The target is a bacterial DUF2892 domain-containing protein.

Target sequence: MIDVNKTEPGRVRANTAPEINQRIDKRIEENVRYYSGQPIEKMAERIRDLDEEWDFERVIQAMASSVSLTGIMLGATADRRWFLLPTVVLSFLLLHAIQGWCPPVAVLRRLGIRTREEIDRERYALKALAGDFAGLTRDVDTIEDTLVAVK

Starting minibinder sequence: DQILRNKIISHILVTIIESEVVYYLEEEIEEARANGDEKGAKEAELVLRVMKSIFTIMHIMILI

Predicted complex (target, then binder):
Amino acid sequence: MIDVNKTEPGRVRANTAPEINQRIDKRIEENVRYYSGQPIEKMAERIRDLDEEWDFERVIQAMASSVSLTGIMLGATADRRWFLLPTVVLSFLLLHAIQGWCPPVAVLRRLGIRTREEIDRERYALKALAGDFAGLTRDVDTIEDTLVAVK
Amino acid sequence: DQILRNKIISHILVTIIESEVVYYLEEEIEEARANGDEKGAKEAELVLRVMKSIFTIMHIMILI
Repeated sequence: MIDVNKTEPGRVRANTAPEINQRIDKRIEENVRYYSGQPIEKMAERIRDLDEEWDFERVIQAMASSVSLTGIMLGATADRRWFLLPTVVLSFLLLHAIQGWCPPVAVLRRLGIRTREEIDRERYALKALAGDFAGLTRDVDTIEDTLVAVK
Repeated sequence: DQILRNKIISHILVTIIESEVVYYLEEEIEEARANGDEKGAKEAELVLRVMKSIFTIMHIMILI
């Protein structure tokens, strides 16, 4: 078995308090345990819900873009001093892109906003329990089936 | 540790940026009023109020 615990944690998780990460991880386990006892149709519905869940990066990008666009429109139409707003917001978005941290990280993580990796952990656990990986081998002839299974 | 270091660095950075932005806007308000441009002063005051609120929110977020 490949030891996935030796992979580097995501930058957002590294900048999140450990007890919050543990709470999110526990909720993933609880959800997987719950849906493992449900009909396949319910598991498929949950998997679709997970595909539509907004991950942490999407939330940050939507917030920063919305505020920045508003500030730019105000700076262009009402008063040029409004350009300070997008300048500050986008500077912190850049800091987040480089370091994985910005002031909203603490709040959004405490609210339970999950990274794509955390959402996918639940999603792939449910796909495995539903049997989507059954019959996959190291055979070259099954590579396409493997690529379809992880969609 | 990394979380504490990031909080300290971010607090310093937000404080520096806040100081520069507030100083600039307060100077602009005083200049507008000295020139009799009350409309321009009120618009700059609105920007200042919003920016101060954003910096306050940022400081609160860092503490959480």

All structures and outcomes described here reflect how a computational model saw the interface, and none was measured in a laboratory.

## Variant 1: V14L

V14, in the binder's first helix, rested against target F92. Changing it to leucine was predicted to be helpful, and this variant became the parent. L14 kept the F92 contact, and binder N6 now also touched target W101. Leucine reaches farther than valine and favors helices more, so it may have fitted the aromatic ring better or steadied the helix.

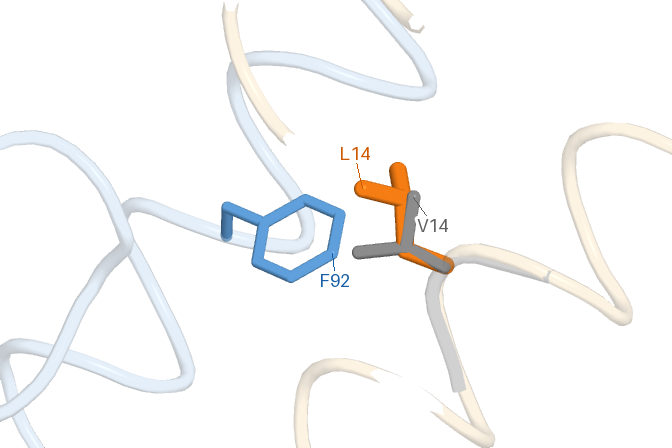
V14L beside target F92, with the old side chain in gray, the new one in orange and target residues in blue. Each close-up shows one of several predicted models, with close polar atoms joined by dashes; the discussion ignores those that don't recur across predictions.

## Variant 2: M51I

M51, in the binder's second helix, lay across a hydrophobic patch formed by target L84, L85 and V88. Isoleucine here was predicted to be very harmful. The model could not place the binder with confidence, so no new contacts could be read. The patch may need methionine's long, flexible chain, which a shorter residue branched next to the backbone cannot imitate.

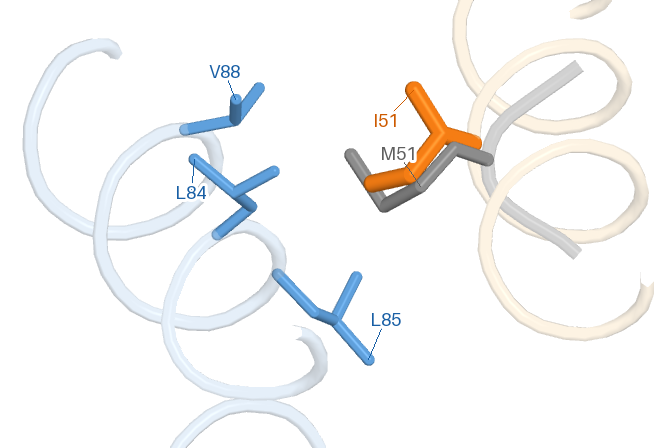
M51I with target L84, L85 and V88.

## Variant 3: L25I

L25, in the first helix, touched target R81 and L84. Although it only moved a branch point, the mutation to isoleucine was predicted to be strongly harmful. I25 held on to L84 but lost R81, and binder M51 lost target V88. Side-chain shape seemed to matter here, perhaps because leucine's forked tip could meet both the target's leucine and the aliphatic stem of its arginine.

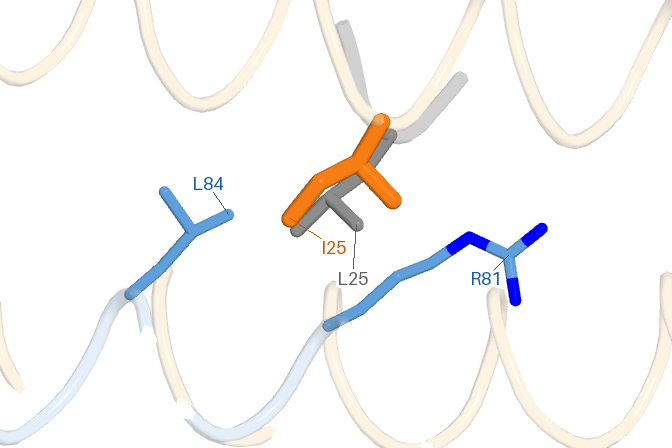
L25I with target R81 and L84.

## Variant 4: I64E

I64, the binder's last residue, sat beyond the second helix against target A106 and R110. The prediction for glutamate was very harmful, and no reliable binding arrangement emerged. A nearby arginine might seem to invite an acid, but the isoleucine had probably been covering nonpolar surface that a carboxylate suited poorly.

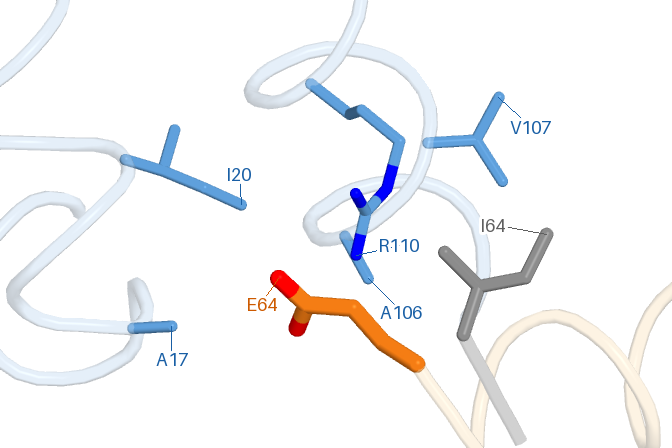
I64E with target A17, I20, A106, V107 and R110.

## Variant 5: L46M

L46, in the second helix, leaned on target W82. Replacing it with methionine was predicted to be harmful. M46 still touched W82, so the contacts did not explain the result. One possibility is that the more flexible chain cost more to hold in place while covering no extra surface.

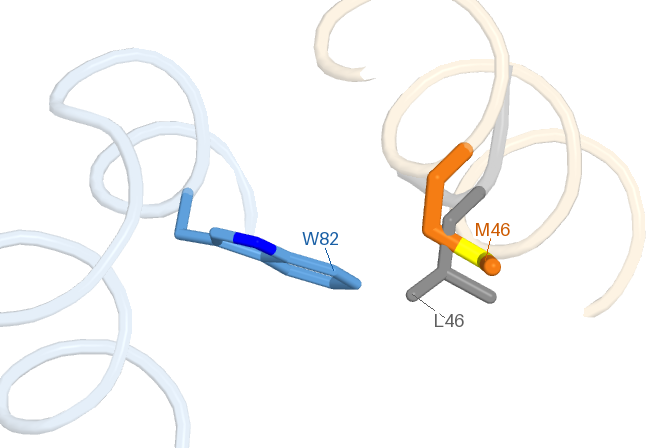
L46M beside target W82.

## Variant 6: I9T

I9, in the first helix, had no consistent contact with the target. Threonine was predicted to be harmless, leaving the design about level with the parent, which was kept. T9 also stayed clear of the target, although binder Q2 lost its hydrogen bond to target N15. Lying outside the interface probably allowed this position to accept a smaller, polar residue.

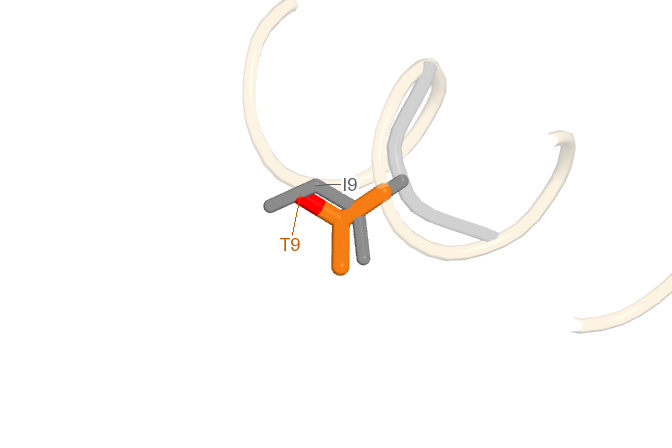
I9T, with no target residue near enough to be drawn.

## Variant 7: I3L

I3, near the start of the first helix, touched target N15 and T16. Leucine was predicted to be helpful, making V14L+I3L the new parent. L3 stayed against N15 and exchanged T16 for target W101. Binder N6 gained contact with target Q99, while the hydrogen bond from binder Q2 to N15 was lost. Leucine's shape likely brought its nonpolar tip to the tryptophan ring, a better partner than a small, polar threonine.

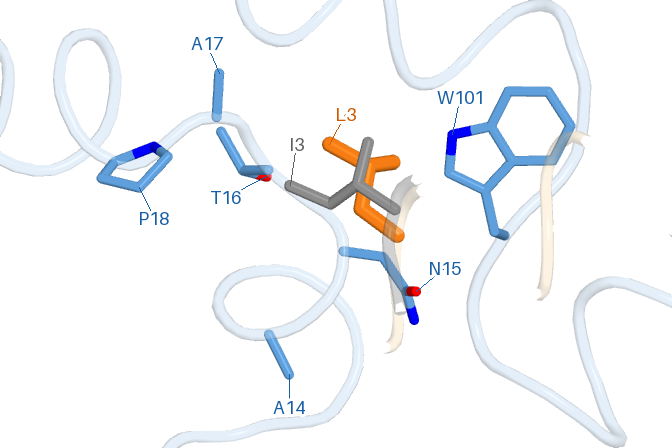
I3L among target A14, N15, T16, A17, P18 and W101.

## Variant 8: I17Q

I17, midway along the first helix, contacted target V88 and F92. A glutamine there was predicted to be harmless, with no clear gain, so the parent stood. Q17 kept V88, gave up F92 and formed a hydrogen bond to target S91, while binder Q2 came to rest against target N15. The new polar interaction may have roughly repaid the lost hydrophobic one.

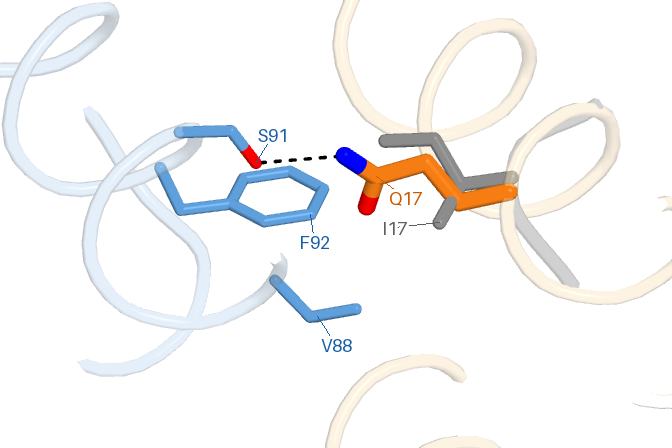
I17Q with target V88, S91 and F92.

## Variant 9: I64T

In the parent, I64 lay against target A106 and R110 and hydrogen-bonded to R110 through its backbone. The mutation to threonine was predicted to be harmful. T64 preserved all of this and also touched target V107, so lost contacts were not the explanation. Threonine is branched like isoleucine but is smaller and carries a hydroxyl, which suggested that nonpolar bulk was what counted.

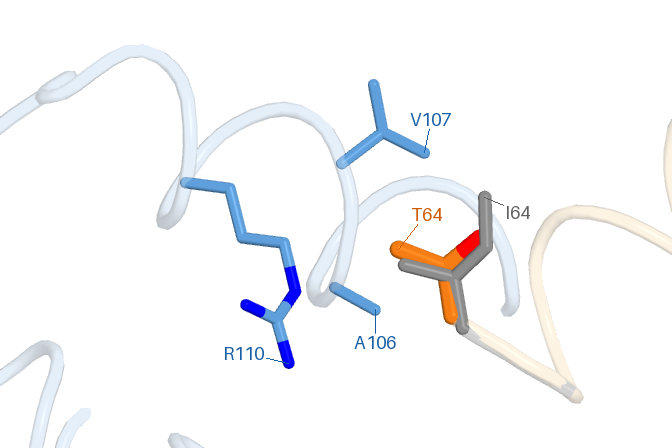
I64T with target A106, V107 and R110.

## Variant 10: E43V

E43, in the second helix, sat close to the like charge of target D79. Valine removed that pairing, yet was predicted to be harmful. V43 lay against D79, offering only a nonpolar surface to a charged group. This site may prefer a long side chain with a polar end, and valine's weak helix preference could have added to the cost.

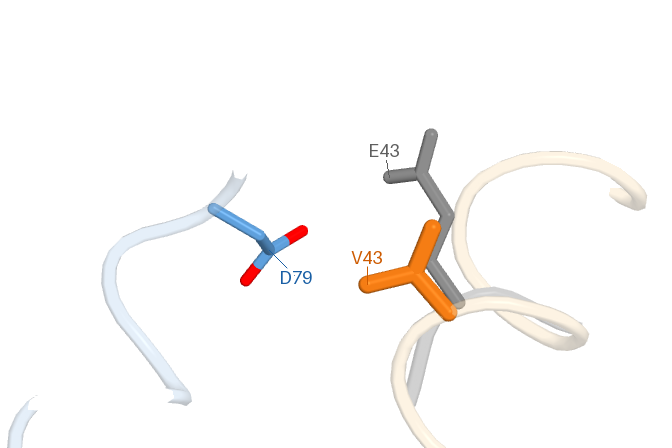
E43V beside target D79.

## Variant 11: Q2S

Binder Q2 only grazed target A14, N15 and Q99. Shortening it to serine was predicted to be harmless, with too little change to displace the parent. S2 formed a hydrogen bond to the backbone of A14. At the tip of a helix, such a bond probably competes with water and adds little.

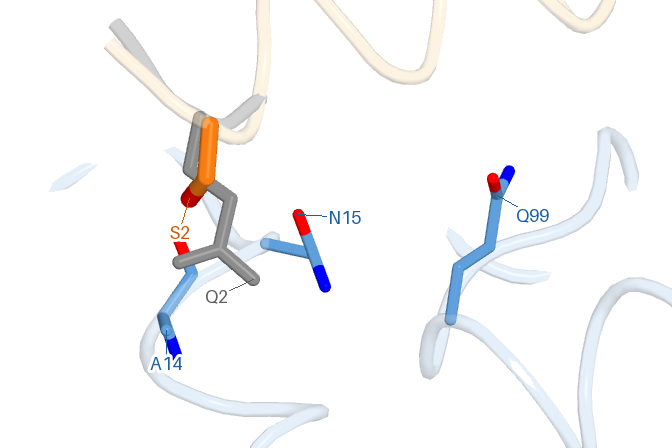
Q2S with target A14, N15 and Q99.

## Variant 12: L3K

Binder L3 lay against target N15 and W101. Lysine in its place was predicted to be severely harmful, and the model no longer settled on a trustworthy complex. Both residues that had supported an interface here, isoleucine and leucine, were branched and nonpolar. Lysine likely disrupted that packing and brought a charge into a site with no evident acidic partner.

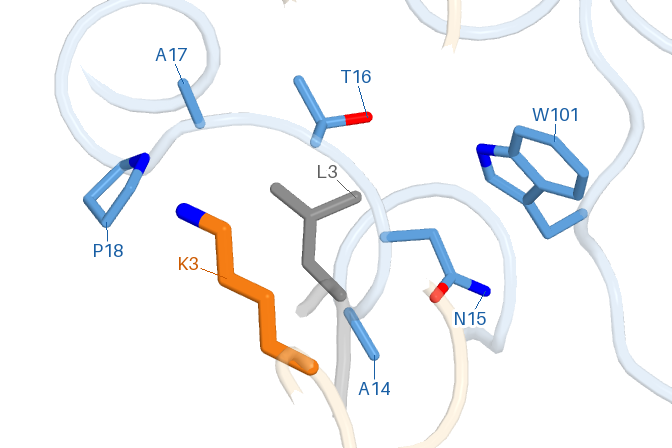
L3K among target A14, N15, T16, A17, P18 and W101.

## Variant 13: A44E

A44, in the second helix, sat against target R81. Introducing glutamate was predicted to be harmful. E44 did form a salt bridge with R81, but it also came near the negative charge of target D79, and binder I17 lost target V88. Repulsion, or the extra bulk where alanine had fitted, may have outweighed the salt bridge.

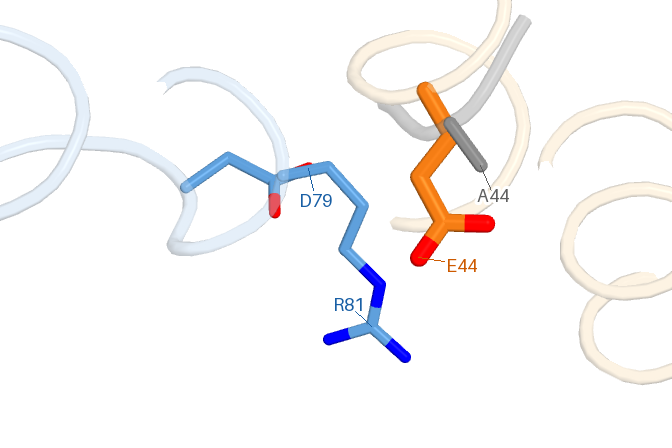
A44E with target D79 and R81.

## Variant 14: E43R

The parent still had E43 beside the like-charged target D79. Reversing the charge with arginine was predicted to be harmless but no real improvement, and it was not carried forward. R43 lay along D79 and formed a salt bridge with it, while binder I17 lost target V88. Since glutamate and arginine fared alike and valine fared worse, a long, polar, helix-friendly residue seemed to matter more than the sign of its charge.

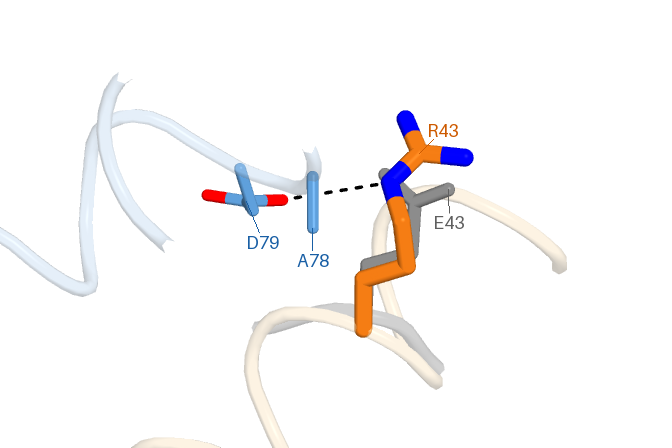
E43R with target A78 and D79.

## Variant 15: I64Q

This variant put glutamine in place of I64, which touched target A106 and R110. It was predicted to be very harmful. Q64 retained the backbone hydrogen bond to R110, but its side chain left A106 and R110 for target V107, and binder N6 lost target Q99. Because a neutral residue had now fared badly too, glutamate's charge could hardly be the whole story. All the substitutions here pointed to a need for a nonpolar side chain, with branched threonine the least damaging substitute.

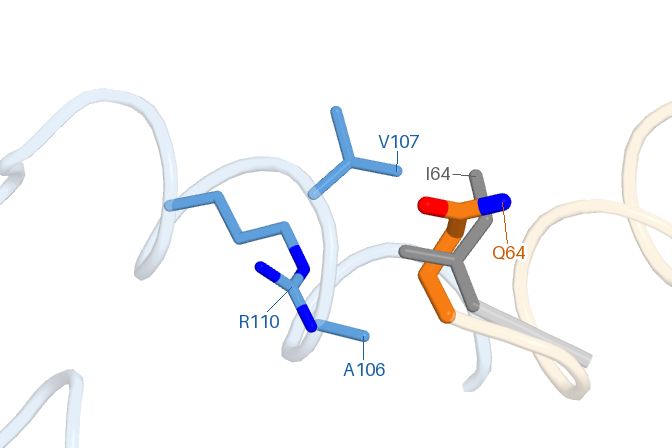
I64Q with target A106, V107 and R110.

## Variant 16: N6S

N6, in the first helix, hydrogen-bonded to target N15 and touched target Q99 and W101. Serine was predicted to be helpful, and it joined the parent. S6 kept the N15 bond and the W101 contact, and added a hydrogen bond with Q99 involving the backbone. Binder S10 also gained a hydrogen bond to Q99 and binder Q2 settled against N15, although binder I17 lost target F92 and binder M51 lost target L84. The smaller side chain may have let this end of the helix sit closer to the target's polar groups.

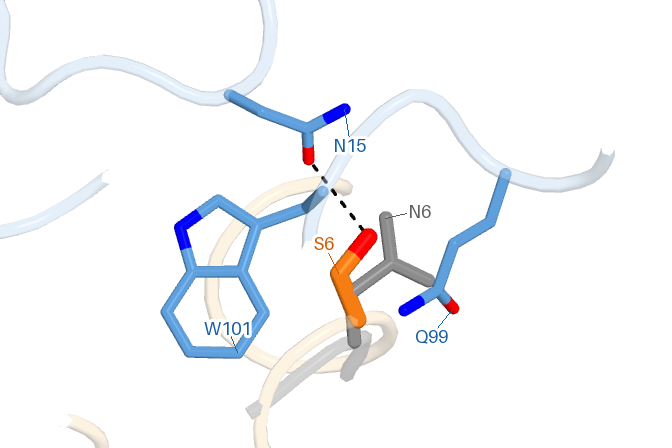
N6S with target N15, Q99 and W101.

## Variant 17: V47I

V47, in the second helix, contacted target R81 and W82. The slightly larger isoleucine was predicted to be harmless, about even with the parent, which stayed. I47 kept both partners and reached target D79. Binder Y24 gained contact with R81 and binder G40 made a backbone hydrogen bond to it, while binder A44 lost touch with it. The extra carbon appeared to redistribute the contacts around the arginine without a net benefit.

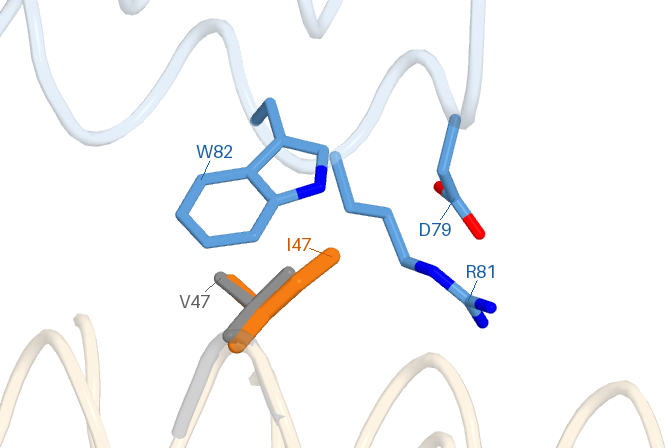
V47I with target D79, R81 and W82.

## Variant 18: M61W

M61, late in the second helix, covered target P103, P104 and V107. Tryptophan was predicted to be harmless, offering no clear advantage, and was not adopted. W61 touched the same residues. The site was probably open enough to accept a large ring without burying much more of it.

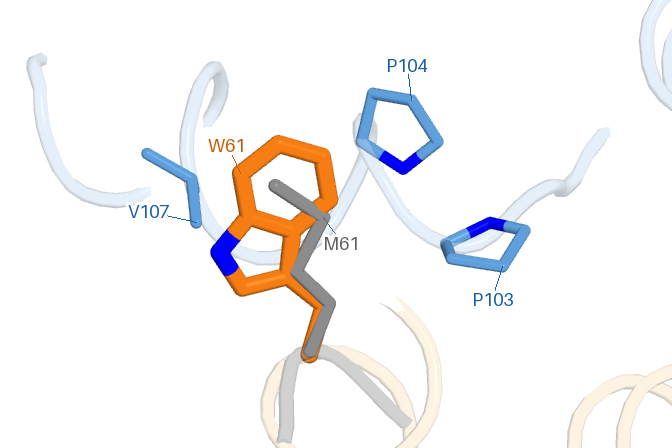
M61W with target P103, P104 and V107.

## The final design

The best design combined I3L+N6S+V14L, all in the first helix. It was predicted to be much better than the starting design, and its interface was modelled with confidence.

Final sequence: DQLLRSKIISHILLTIIESEVVYYLEEEIEEARANGDEKGAKEAELVLRVMKSIFTIMHIMILI

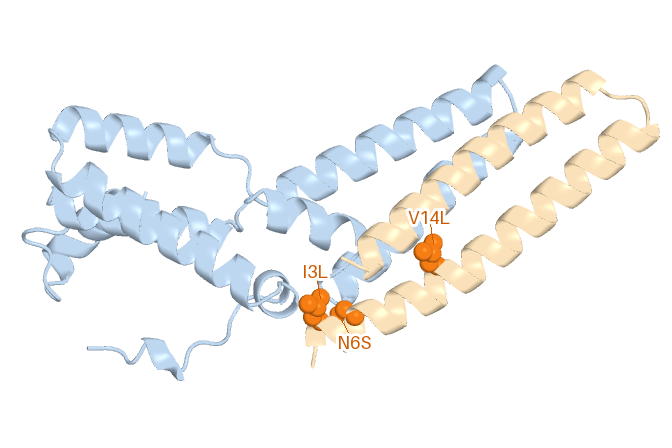
The final complex, with the target in pale blue, the binder in pale orange and the side chains that differ from the start as orange spheres.

## What this target wants

The predictions favored a largely hydrophobic two-helix face with closely matched side-chain shapes. At binder positions 3 and 14 they favored leucine, against target W101 and F92 respectively. They also favored keeping L25 on target R81 and L84, L46 on W82, M51 on L85 and V88, and I64 by A106 and R110. Between the leucines of the first helix, a small polar residue was preferred at position 6, where serine shared hydrogen bonding to target N15 and Q99 with binder S10.

There was more freedom at binder positions 2, 9, 17, 47 and 61, where the substitutions tried were roughly neutral, and position 43 accepted a long residue of either charge. Other contacts, including the salt bridge from binder E28 to target R81 and the packing of binder L13, F55, M58 and I62, were never tested by mutation.

The predictions argued against lysine at position 3, polar residues at 64, isoleucine at 25 or 51, methionine at 46, valine at 43 and glutamate at 44. New salt bridges near target D79 and R81 brought no predicted gain, so the results favored refining side-chain fit over adding charge pairs.